# Side-chain swaps in a minibinder against a curlin repeat protein

The target was the curlin associated repeat-containing protein of *Caenimonas koreensis*.

Target sequence: MLTASAFAQTVYGSGSNGYSWQTQQIGSQTYGSDNKGNSWNNQQIGNQNYGSDNRGNSWNSQQIGNQTYGSDNRGNSWNAQRIGNQTYINGTGGRTVTCQTIGFQTFCN

Starting binder sequence: SRFRVRIRVEEDDDGTTKLNVRVEDEDGNTRLLMRISDFDADSTADIAAIMLVLEEMREELPNFEFSMDELMMMLKSAEDIDITIDQ

Predicted structure:
């Protein structure tokens, strides 16, 4: 159990052109909404995350060792593998992103 | 406790798109920089890369909460994003 982050905590965000959103974490659940009529939720259970929104979308991810997998109900999927300071990410459609992290900087191509 | 997250999508003269993410603390110190060359906002791999990098910051940004869905919605807007996260 995450002690500091497991209790009700609210994060507020704002962006350009008047966009705003907020999230609230309660235990293993995070609820979000914005000023454009969108709402969503996520639930973290161990090494798994599950999410859904008010537009019929759902998604999930799972971390196993140095690998993370994700998918949604739209036919999309991705996986990531971390080796040293490099992360290799493959996604639906065959695109691969390779990242290298050095200190606080991450460069991907 | 205030952090500023700036996400900028830029086009080069040859039409190539780059994504830049910068996280700064209240004193203006840079806590994270991320760049994606040849960024594709419709690519699941590109979105996943951003989410994974930001997830690594969780211990350094108390109360910082980004879900994958939040990132996808913001980045699909294709606008410069300048986010203030206030605890």
């Amino acid at each position: 159990m995450l002690t500091a982050s497991a209790f009700a905590q609210t994060v507020y965000g704002s962006g350009s052109n008047g966009y705003s959103w907020q999230t609230q974490q309660i235990g293993s659940q995070t609820y979000g909404s914005d000023n454009k009529g969108n709402s969503w939720n996520n639930q973290q259970i161990g090494n798994q995350n599950y999410g859904s929104d008010n537009r019929g979308n759902s998604w999930n991810s799972q971390q196993i060792g140095n690998q993370t997998y994700g998918s949604d109900n739209r036919g999309n999927s991705w996986n990531a593998q971390r080796i040293g300071n490099q992360t290799y990410i493959n996604g639906t459609g065959g695109r691969t992103v390779t990242c290298q992290t050095i200190g606080f900087q991450t460069f991907c191509n | 406790s205030r952090f500023r997250v700036r996400i900028r999508v830029e086009e080069d003269d040859d039409g190539t798109t780059k994504l830049n993410v910068r996280v700064e603390d209240e004193d203006g110190n840079t806590r994270l920089l991320m760049r994606i060359s040849d960024f594709d906002a419709d690519s699941t791999a590109d979105i996943a890369a951003i989410m994974l990098v930001l997830e690594e910051m969780r211990e350094e940004l108390p109360n910082f909460e980004f879900s994958m869905d939040e990132l996808m919605m913001m980045l699909k807007s294709a606008e410069d994003i300048d986010i203030t996260i206030d605890q």

All structures and changes in binding described here were predicted by a computer model, and none was measured.

## 1. D46Q, F66A and M68I

In the starting binder, D46 formed a salt bridge with target R95, F66 lay against target W21, and M68 against target W78. Swapping all three left predicted affinity about level, so the start remained the working design.

Q46 hydrogen-bonded to the backbone of target N109, A66 lost contact and I68 only grazed W78. New contacts, including binder M74 on target Y19, may have offset the losses.

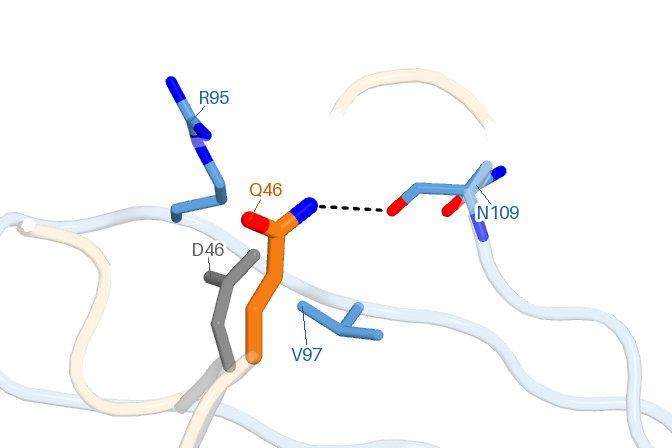
D46Q near target R95, V97 and N109, with the old side chain gray, the new one orange and target residues blue. Throughout, dashed lines are the polar contacts of just the one model drawn; the text goes by what most predictions agree on, which may be fewer bonds.

## 2. M34Q, I36D and D38K

On binder strand 3, M34 and I36 rested on target T106 and C108, while the backbone of nearby D38 hydrogen-bonded to target R95. The mutant was expected to be a far weaker binder.

It could not be placed reliably on the target. Putting polar groups where hydrophobic side chains had covered the paired strands was a plausible cause.

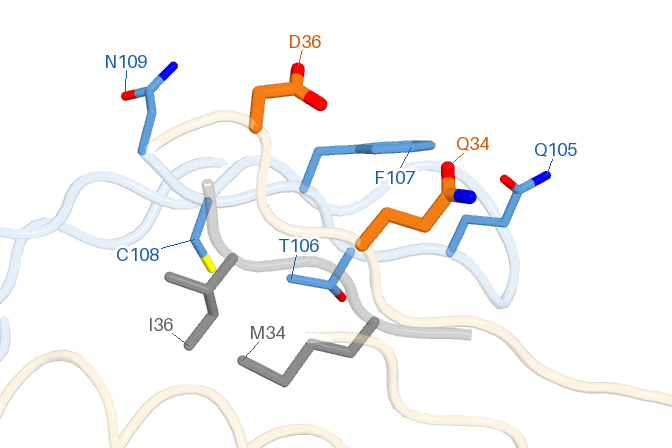
M34Q and I36D, overlaid on the earlier pose, with target Q105 through N109.

## 3. D46A and A48L

Both swaps fell in binder helix 1, where D46 paired with target R95 and A48 touched target W78. Predicted affinity fell.

L48 reached target W78 and I89, while A46 merely brushed target V97. The lost salt bridge or crowding by leucine may have outweighed the added packing.

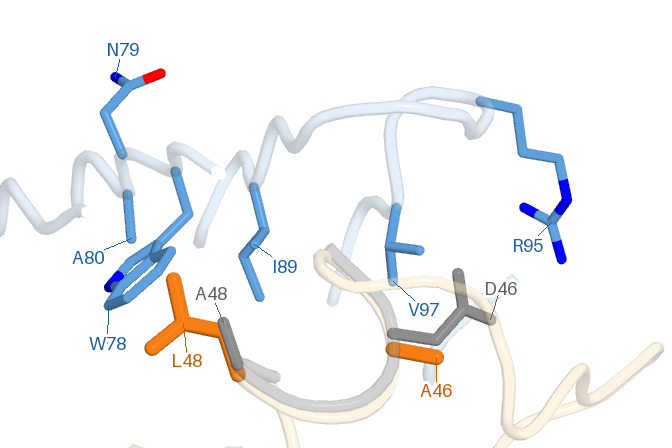
A48L and D46A, with target residues including W78, I89 and R95.

## 4. D69F and D82T

D69, in binder helix 2, touched target W59 but sat near the like charge of target D53. D82, on strand 4, skimmed target S14 and G15. The modelled interface improved, and this mutant became the working design.

F69 nestled against target W40, D53 and W59, and T82 made a backbone hydrogen bond with target S14. Exchanging charge repulsion for aromatic packing probably helped, although neither swap was tested alone.

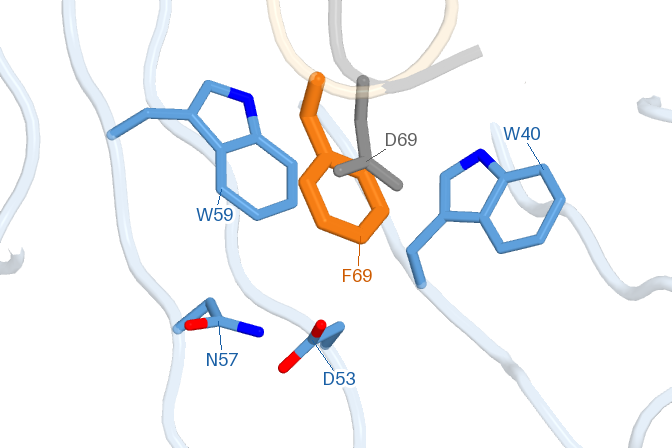
D69F among target W40, D53, N57 and W59.

## 5. L33A, F66M and T84I

Binder L33 paired its backbone with target F104 and T106 and leaned on F104 and Q105. Loop residue F66 now had no lasting contact, and T84 paired with the backbone of target Y12. Predicted affinity rose, and all three swaps entered the working design.

The backbone bonds persisted, A33 still touched F104 but not Q105, and M66 stayed unengaged. These contacts did not explain the gain.

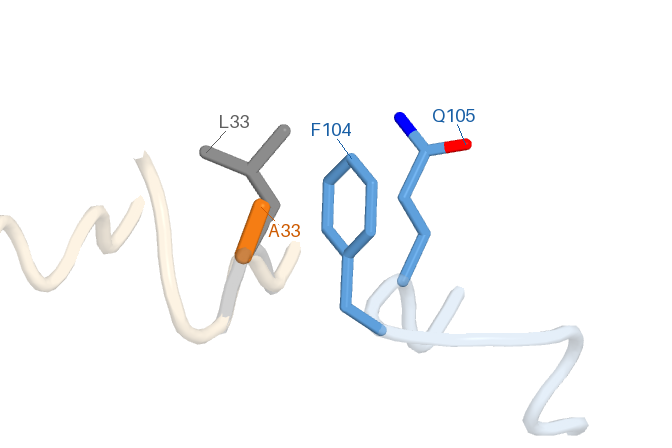
L33A beside target F104 and Q105.

## 6. L52F and D80E

L52, in binder helix 1, sat against target W78 and I89, and D80 paired with the backbone of target S16. The modelled interface deteriorated sharply.

E80 kept that pairing, but F52 lay instead against target T68, A80, R82 and T87, and binder M51 lost W78. The ring probably did not fit the space that leucine had filled.

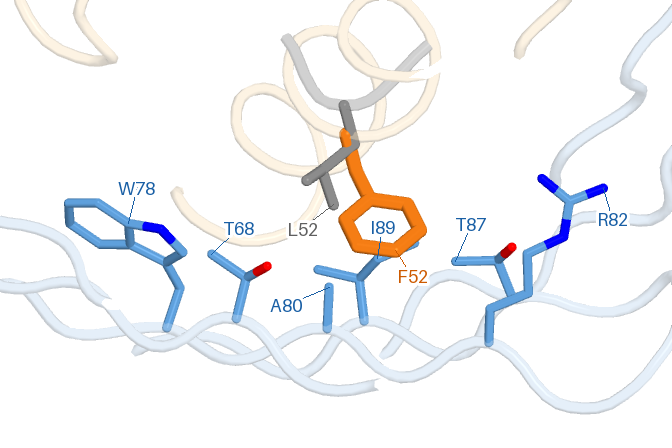
L52F, with target residues including W78, R82 and I89.

## 7. A33S, E56Q and A78I

Binder A33 touched target F104, E56 formed a salt bridge with target R82, and A78 lay on target G15. Together the swaps were computed to be unfavorable.

S33 kept its backbone bonds but lost the F104 packing, Q56 gave up the salt bridge, and I78 met target N17 and Y19. Either loss could have contributed.

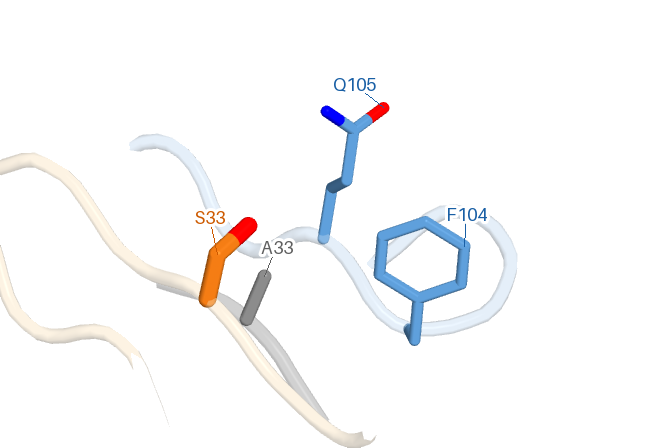
A33S beside target F104 and Q105.

## 8. M66R and I84V

Binder M66 had no regular partner, and I84 held target Y12 through its backbone. Predicted affinity dropped.

R66 and V84 behaved like their predecessors, offering no local explanation. Farther off, binder S43, T44 and M51 lost contacts, as they did in several unrelated mutants.

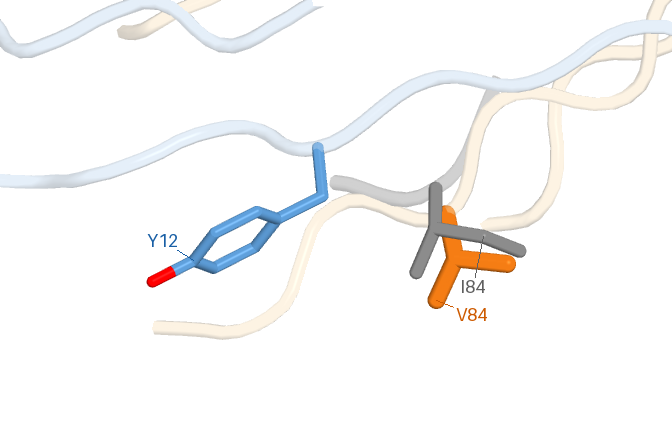
I84V beside target Y12.

## 9. M66L, M73S and E79N

Binder M66 was unengaged, M73 lightly touched target Y19, D34 and N38, and E79 grazed target S16. The result was expected to be a weaker binder.

L66 brushed target W21, S73 lost contact and N79 hydrogen-bonded to S16. That gain may not have repaid the loss of methionine's bulk at 73 and of binder S77's bond to target N17.

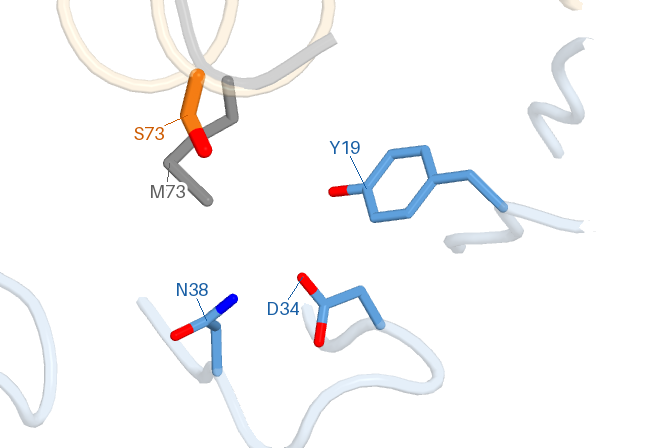
M73S near target Y19, D34 and N38.

## 10. A33E, A49Q and E56Y

Binder A33 lay on target F104, A49 sat just within reach of target I89, V97, C99 and C108, and E56 paired with target R82. Predicted affinity fell steeply.

No trustworthy pose emerged. Forcing glutamine into a hydrophobic recess while removing a salt bridge could account for this, though E33 might also have interfered.

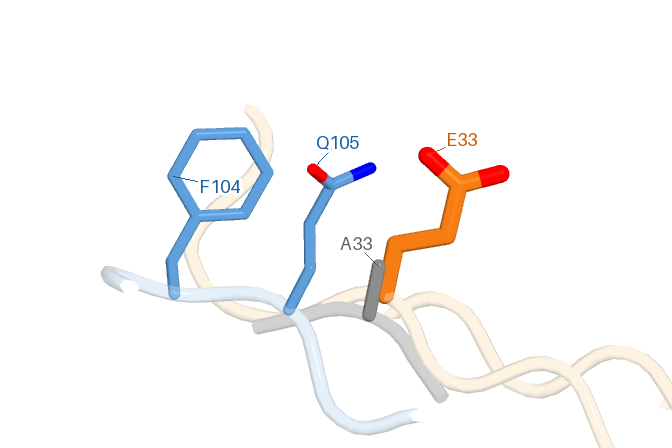
A33E, overlaid on the earlier pose, beside target F104 and Q105.

## 11. A48L, A49V and F64L

Binder A48 touched target W78, A49 faced the recess beside target I89, and loop residue F64 covered target V11. The combination was computed to be highly unfavorable.

L48 contacted target W78 and I89, V49 met target I89 and C99, and L64 lost V11. Larger side chains may have propped helix 1 away from the target, consistent with contacts lost at binder T44 and M51.

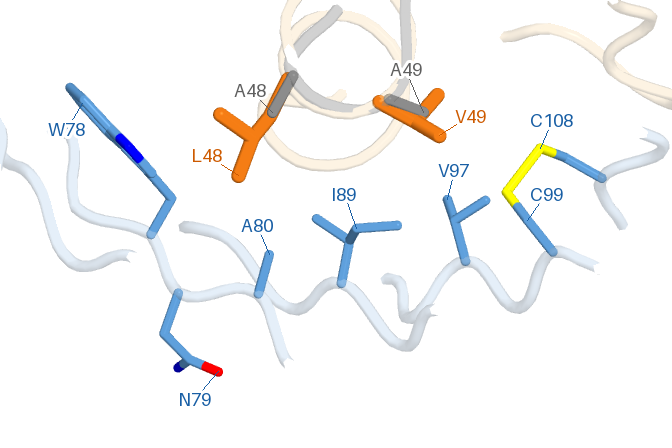
A49V and A48L, with target residues including W78, I89 and C99.

## 12. L32E, L52R and V53S

Binder L32 skimmed target F104, L52 rested on target W78 and I89, and V53 on target T106. A much weaker binder was predicted.

E32 still skimmed F104, but R52 packed only against target A80, and S53 lost contact. Stripping hydrophobic side chains from helix 1 was the likeliest cause.

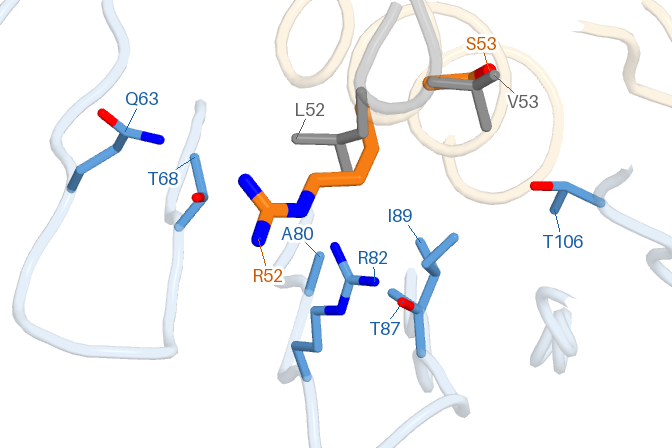
L52R and V53S, with target residues including A80, I89 and T106.

## 13. D46Q, F69L and I81L

Binder D46 paired with target R95, F69 lay against target W40, D53 and W59, and I81 touched target W21. The modelled interface deteriorated.

Q46 bonded to the backbone of target N109, and L81 kept W21. L69 retained W59 but left W40 and D53 for target N57 and D72. Since D46Q had been tolerated in the first mutant, the missing ring was a reasonable suspect.

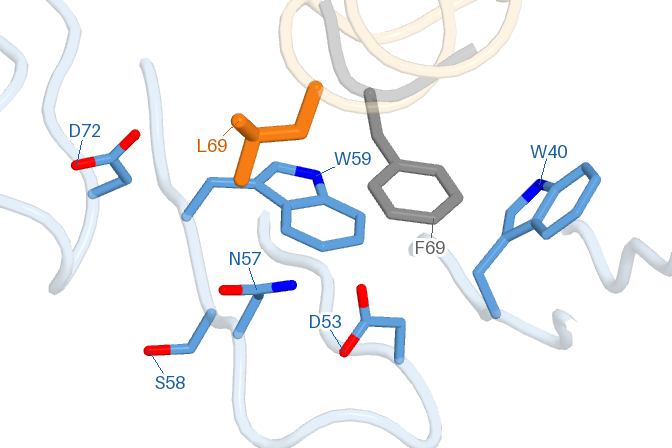
F69L, with target residues including W40, N57, W59 and D72.

## 14. N63Q, A78F and E79I

In the binder's loops, N63 made a backbone hydrogen bond to target Q9 and touched target Q25, A78 lay on target G15, and E79 grazed target S16. Predicted affinity declined.

The binder shifted, bringing Q63 to target W21 and F78 to target N17, with I79 unengaged. Added bulk may have displaced the loops, but the movement obscured individual effects.

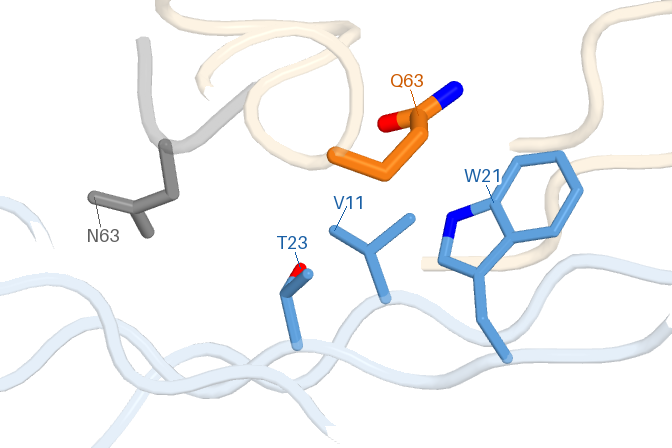
N63Q near target V11, W21 and T23, with the old binder overlaid on the new pose.

## 15. A49E and N63F

Binder A49 faced the target's hydrophobic recess, and N63 contacted target Q9 and Q25. These swaps were computed to be strongly unfavorable.

E49 touched target I89, bonded to the backbone of G91 and formed a salt bridge with R95, while F63 brushed target V11. However, the binder moved and its A33 lost backbone pairing with target F104. Accommodating glutamate may have cost more than its new bonds returned.

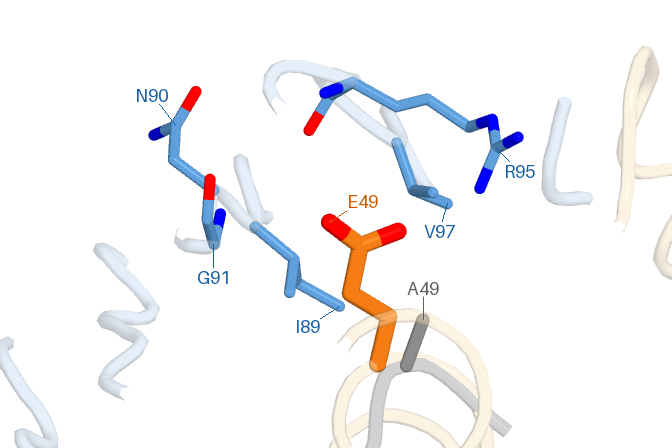
A49E near target I89, G91 and R95, with the old binder overlaid on the new pose.

## 16. A33L, E65T and I81L

Binder A33 touched target F104, E65 hydrogen-bonded to target T30 and N49, and I81 lay on target W21. Predicted affinity hardly changed, and the working design was kept.

L33 regained target Q105, T65 made only glancing contacts and L81 moved to target Y19. Gains and losses may have balanced, and position 33 appeared to accept either leucine or alanine.

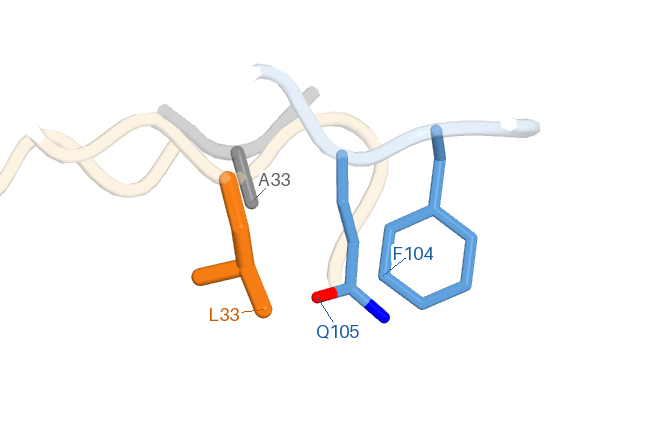
A33L beside target F104 and Q105.

## 17. L32Y, M34Q and A49D

Binder L32 grazed target F104, M34 rested on target T106, and A49 pointed toward the recess by target I89. The mutant was expected to bind far more weakly.

The model found no dependable placement. Burying a charge at 49 was a likely penalty, although M34Q had also appeared in the second mutant, which likewise could not be placed.

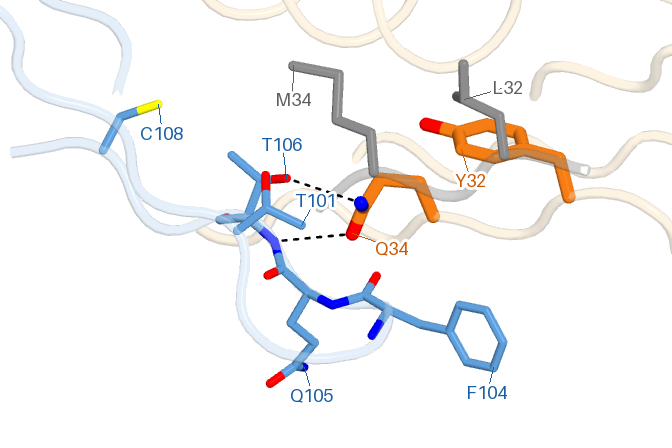
M34Q and L32Y, with target residues including F104, T106 and C108.

## 18. D46E and E70K

Binder D46 paired with target R95, while E70, in helix 2, lay against target W40 and hydrogen-bonded to it. The modelled interface deteriorated markedly.

E46 kept the salt bridge. K70 still touched W40 but traded that hydrogen bond for one to target Y19 and a salt bridge with target D34. These reasonable-looking contacts did not explain so large a decline.

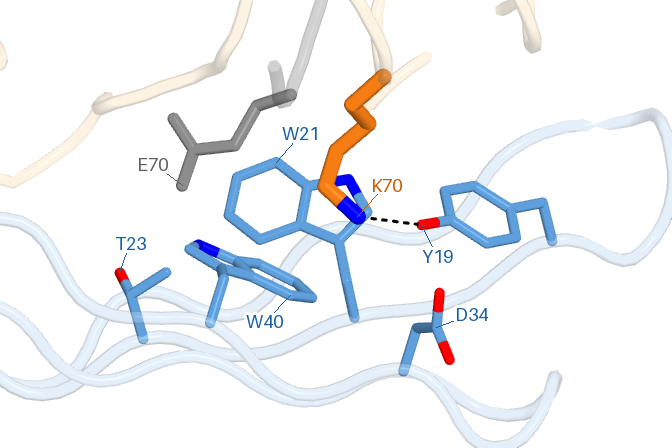
E70K, with target residues including Y19, D34 and W40.

## 19. S37N and M51Q

Binder S37 paired with the backbone of target C108, and M51 leaned on target W78. The swaps were computed to be roughly neutral and were not carried forward.

N37 kept the pairing and added a hydrogen bond to target N109, perhaps compensating for Q51's loss of contact.

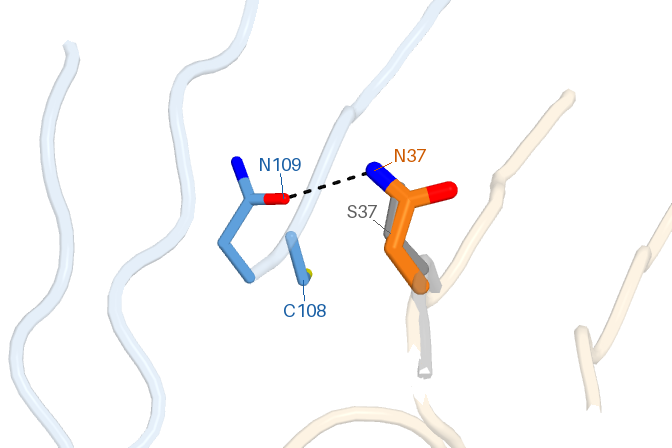
S37N beside target C108 and N109.

## What the target wants from a binder

The best design was mutant 5, carrying L33A, F66M, D69F, D82T and T84I. It was expected to be a far stronger binder than the start, and its interface was modelled with confidence.

Final binder sequence: SRFRVRIRVEEDDDGTTKLNVRVEDEDGNTRLAMRISDFDADSTADIAAIMLVLEEMREELPNFEMSMFELMMMLKSAEDITIIIDQ

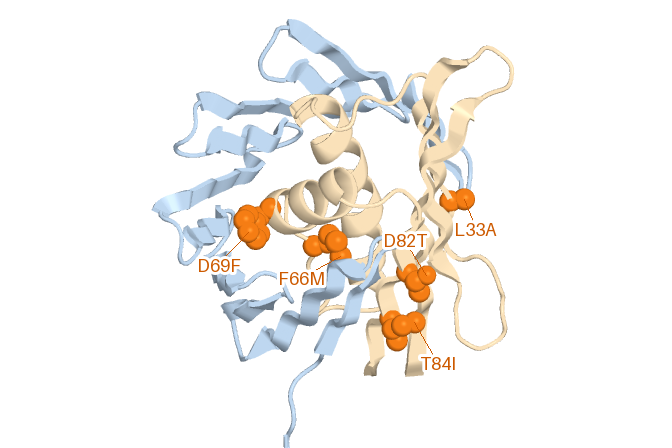
The final complex, with the target pale blue, the binder pale orange and side chains that differ from the start as orange spheres.

Every mutant combined swaps, so preferences at single positions remain inferences. The predictions favored backbone pairing at both ends of the target chain: binder strand 3 with target F104, T106 and C108, and strand 4 with target T10, Y12, S14 and S16. Hydrophobic binder side chains accompanied this pairing, with alanine or leucine at 33, M34 and I36 on one strand, and I81, I83 and I85 on the other.

In binder helix 1, the predictions favored alanine at 48 and 49, leucine at 52 against target W78 and I89, and valine at 53. Acidic D46 and E56 complemented target R95 and R82, although the D46 salt bridge appeared replaceable in one setting. In helix 2, they favored an aromatic ring at 69 against target W40 and W59, with glutamate retained at 70.

The predictions argued against a negative charge beside target D53, polar replacements at binder 34 and 36, phenylalanine or arginine at 52, and larger residues at 49, where every replacement accompanied a large fall in predicted affinity. New hydrogen bonds or salt bridges were no guarantee of a better modelled interface.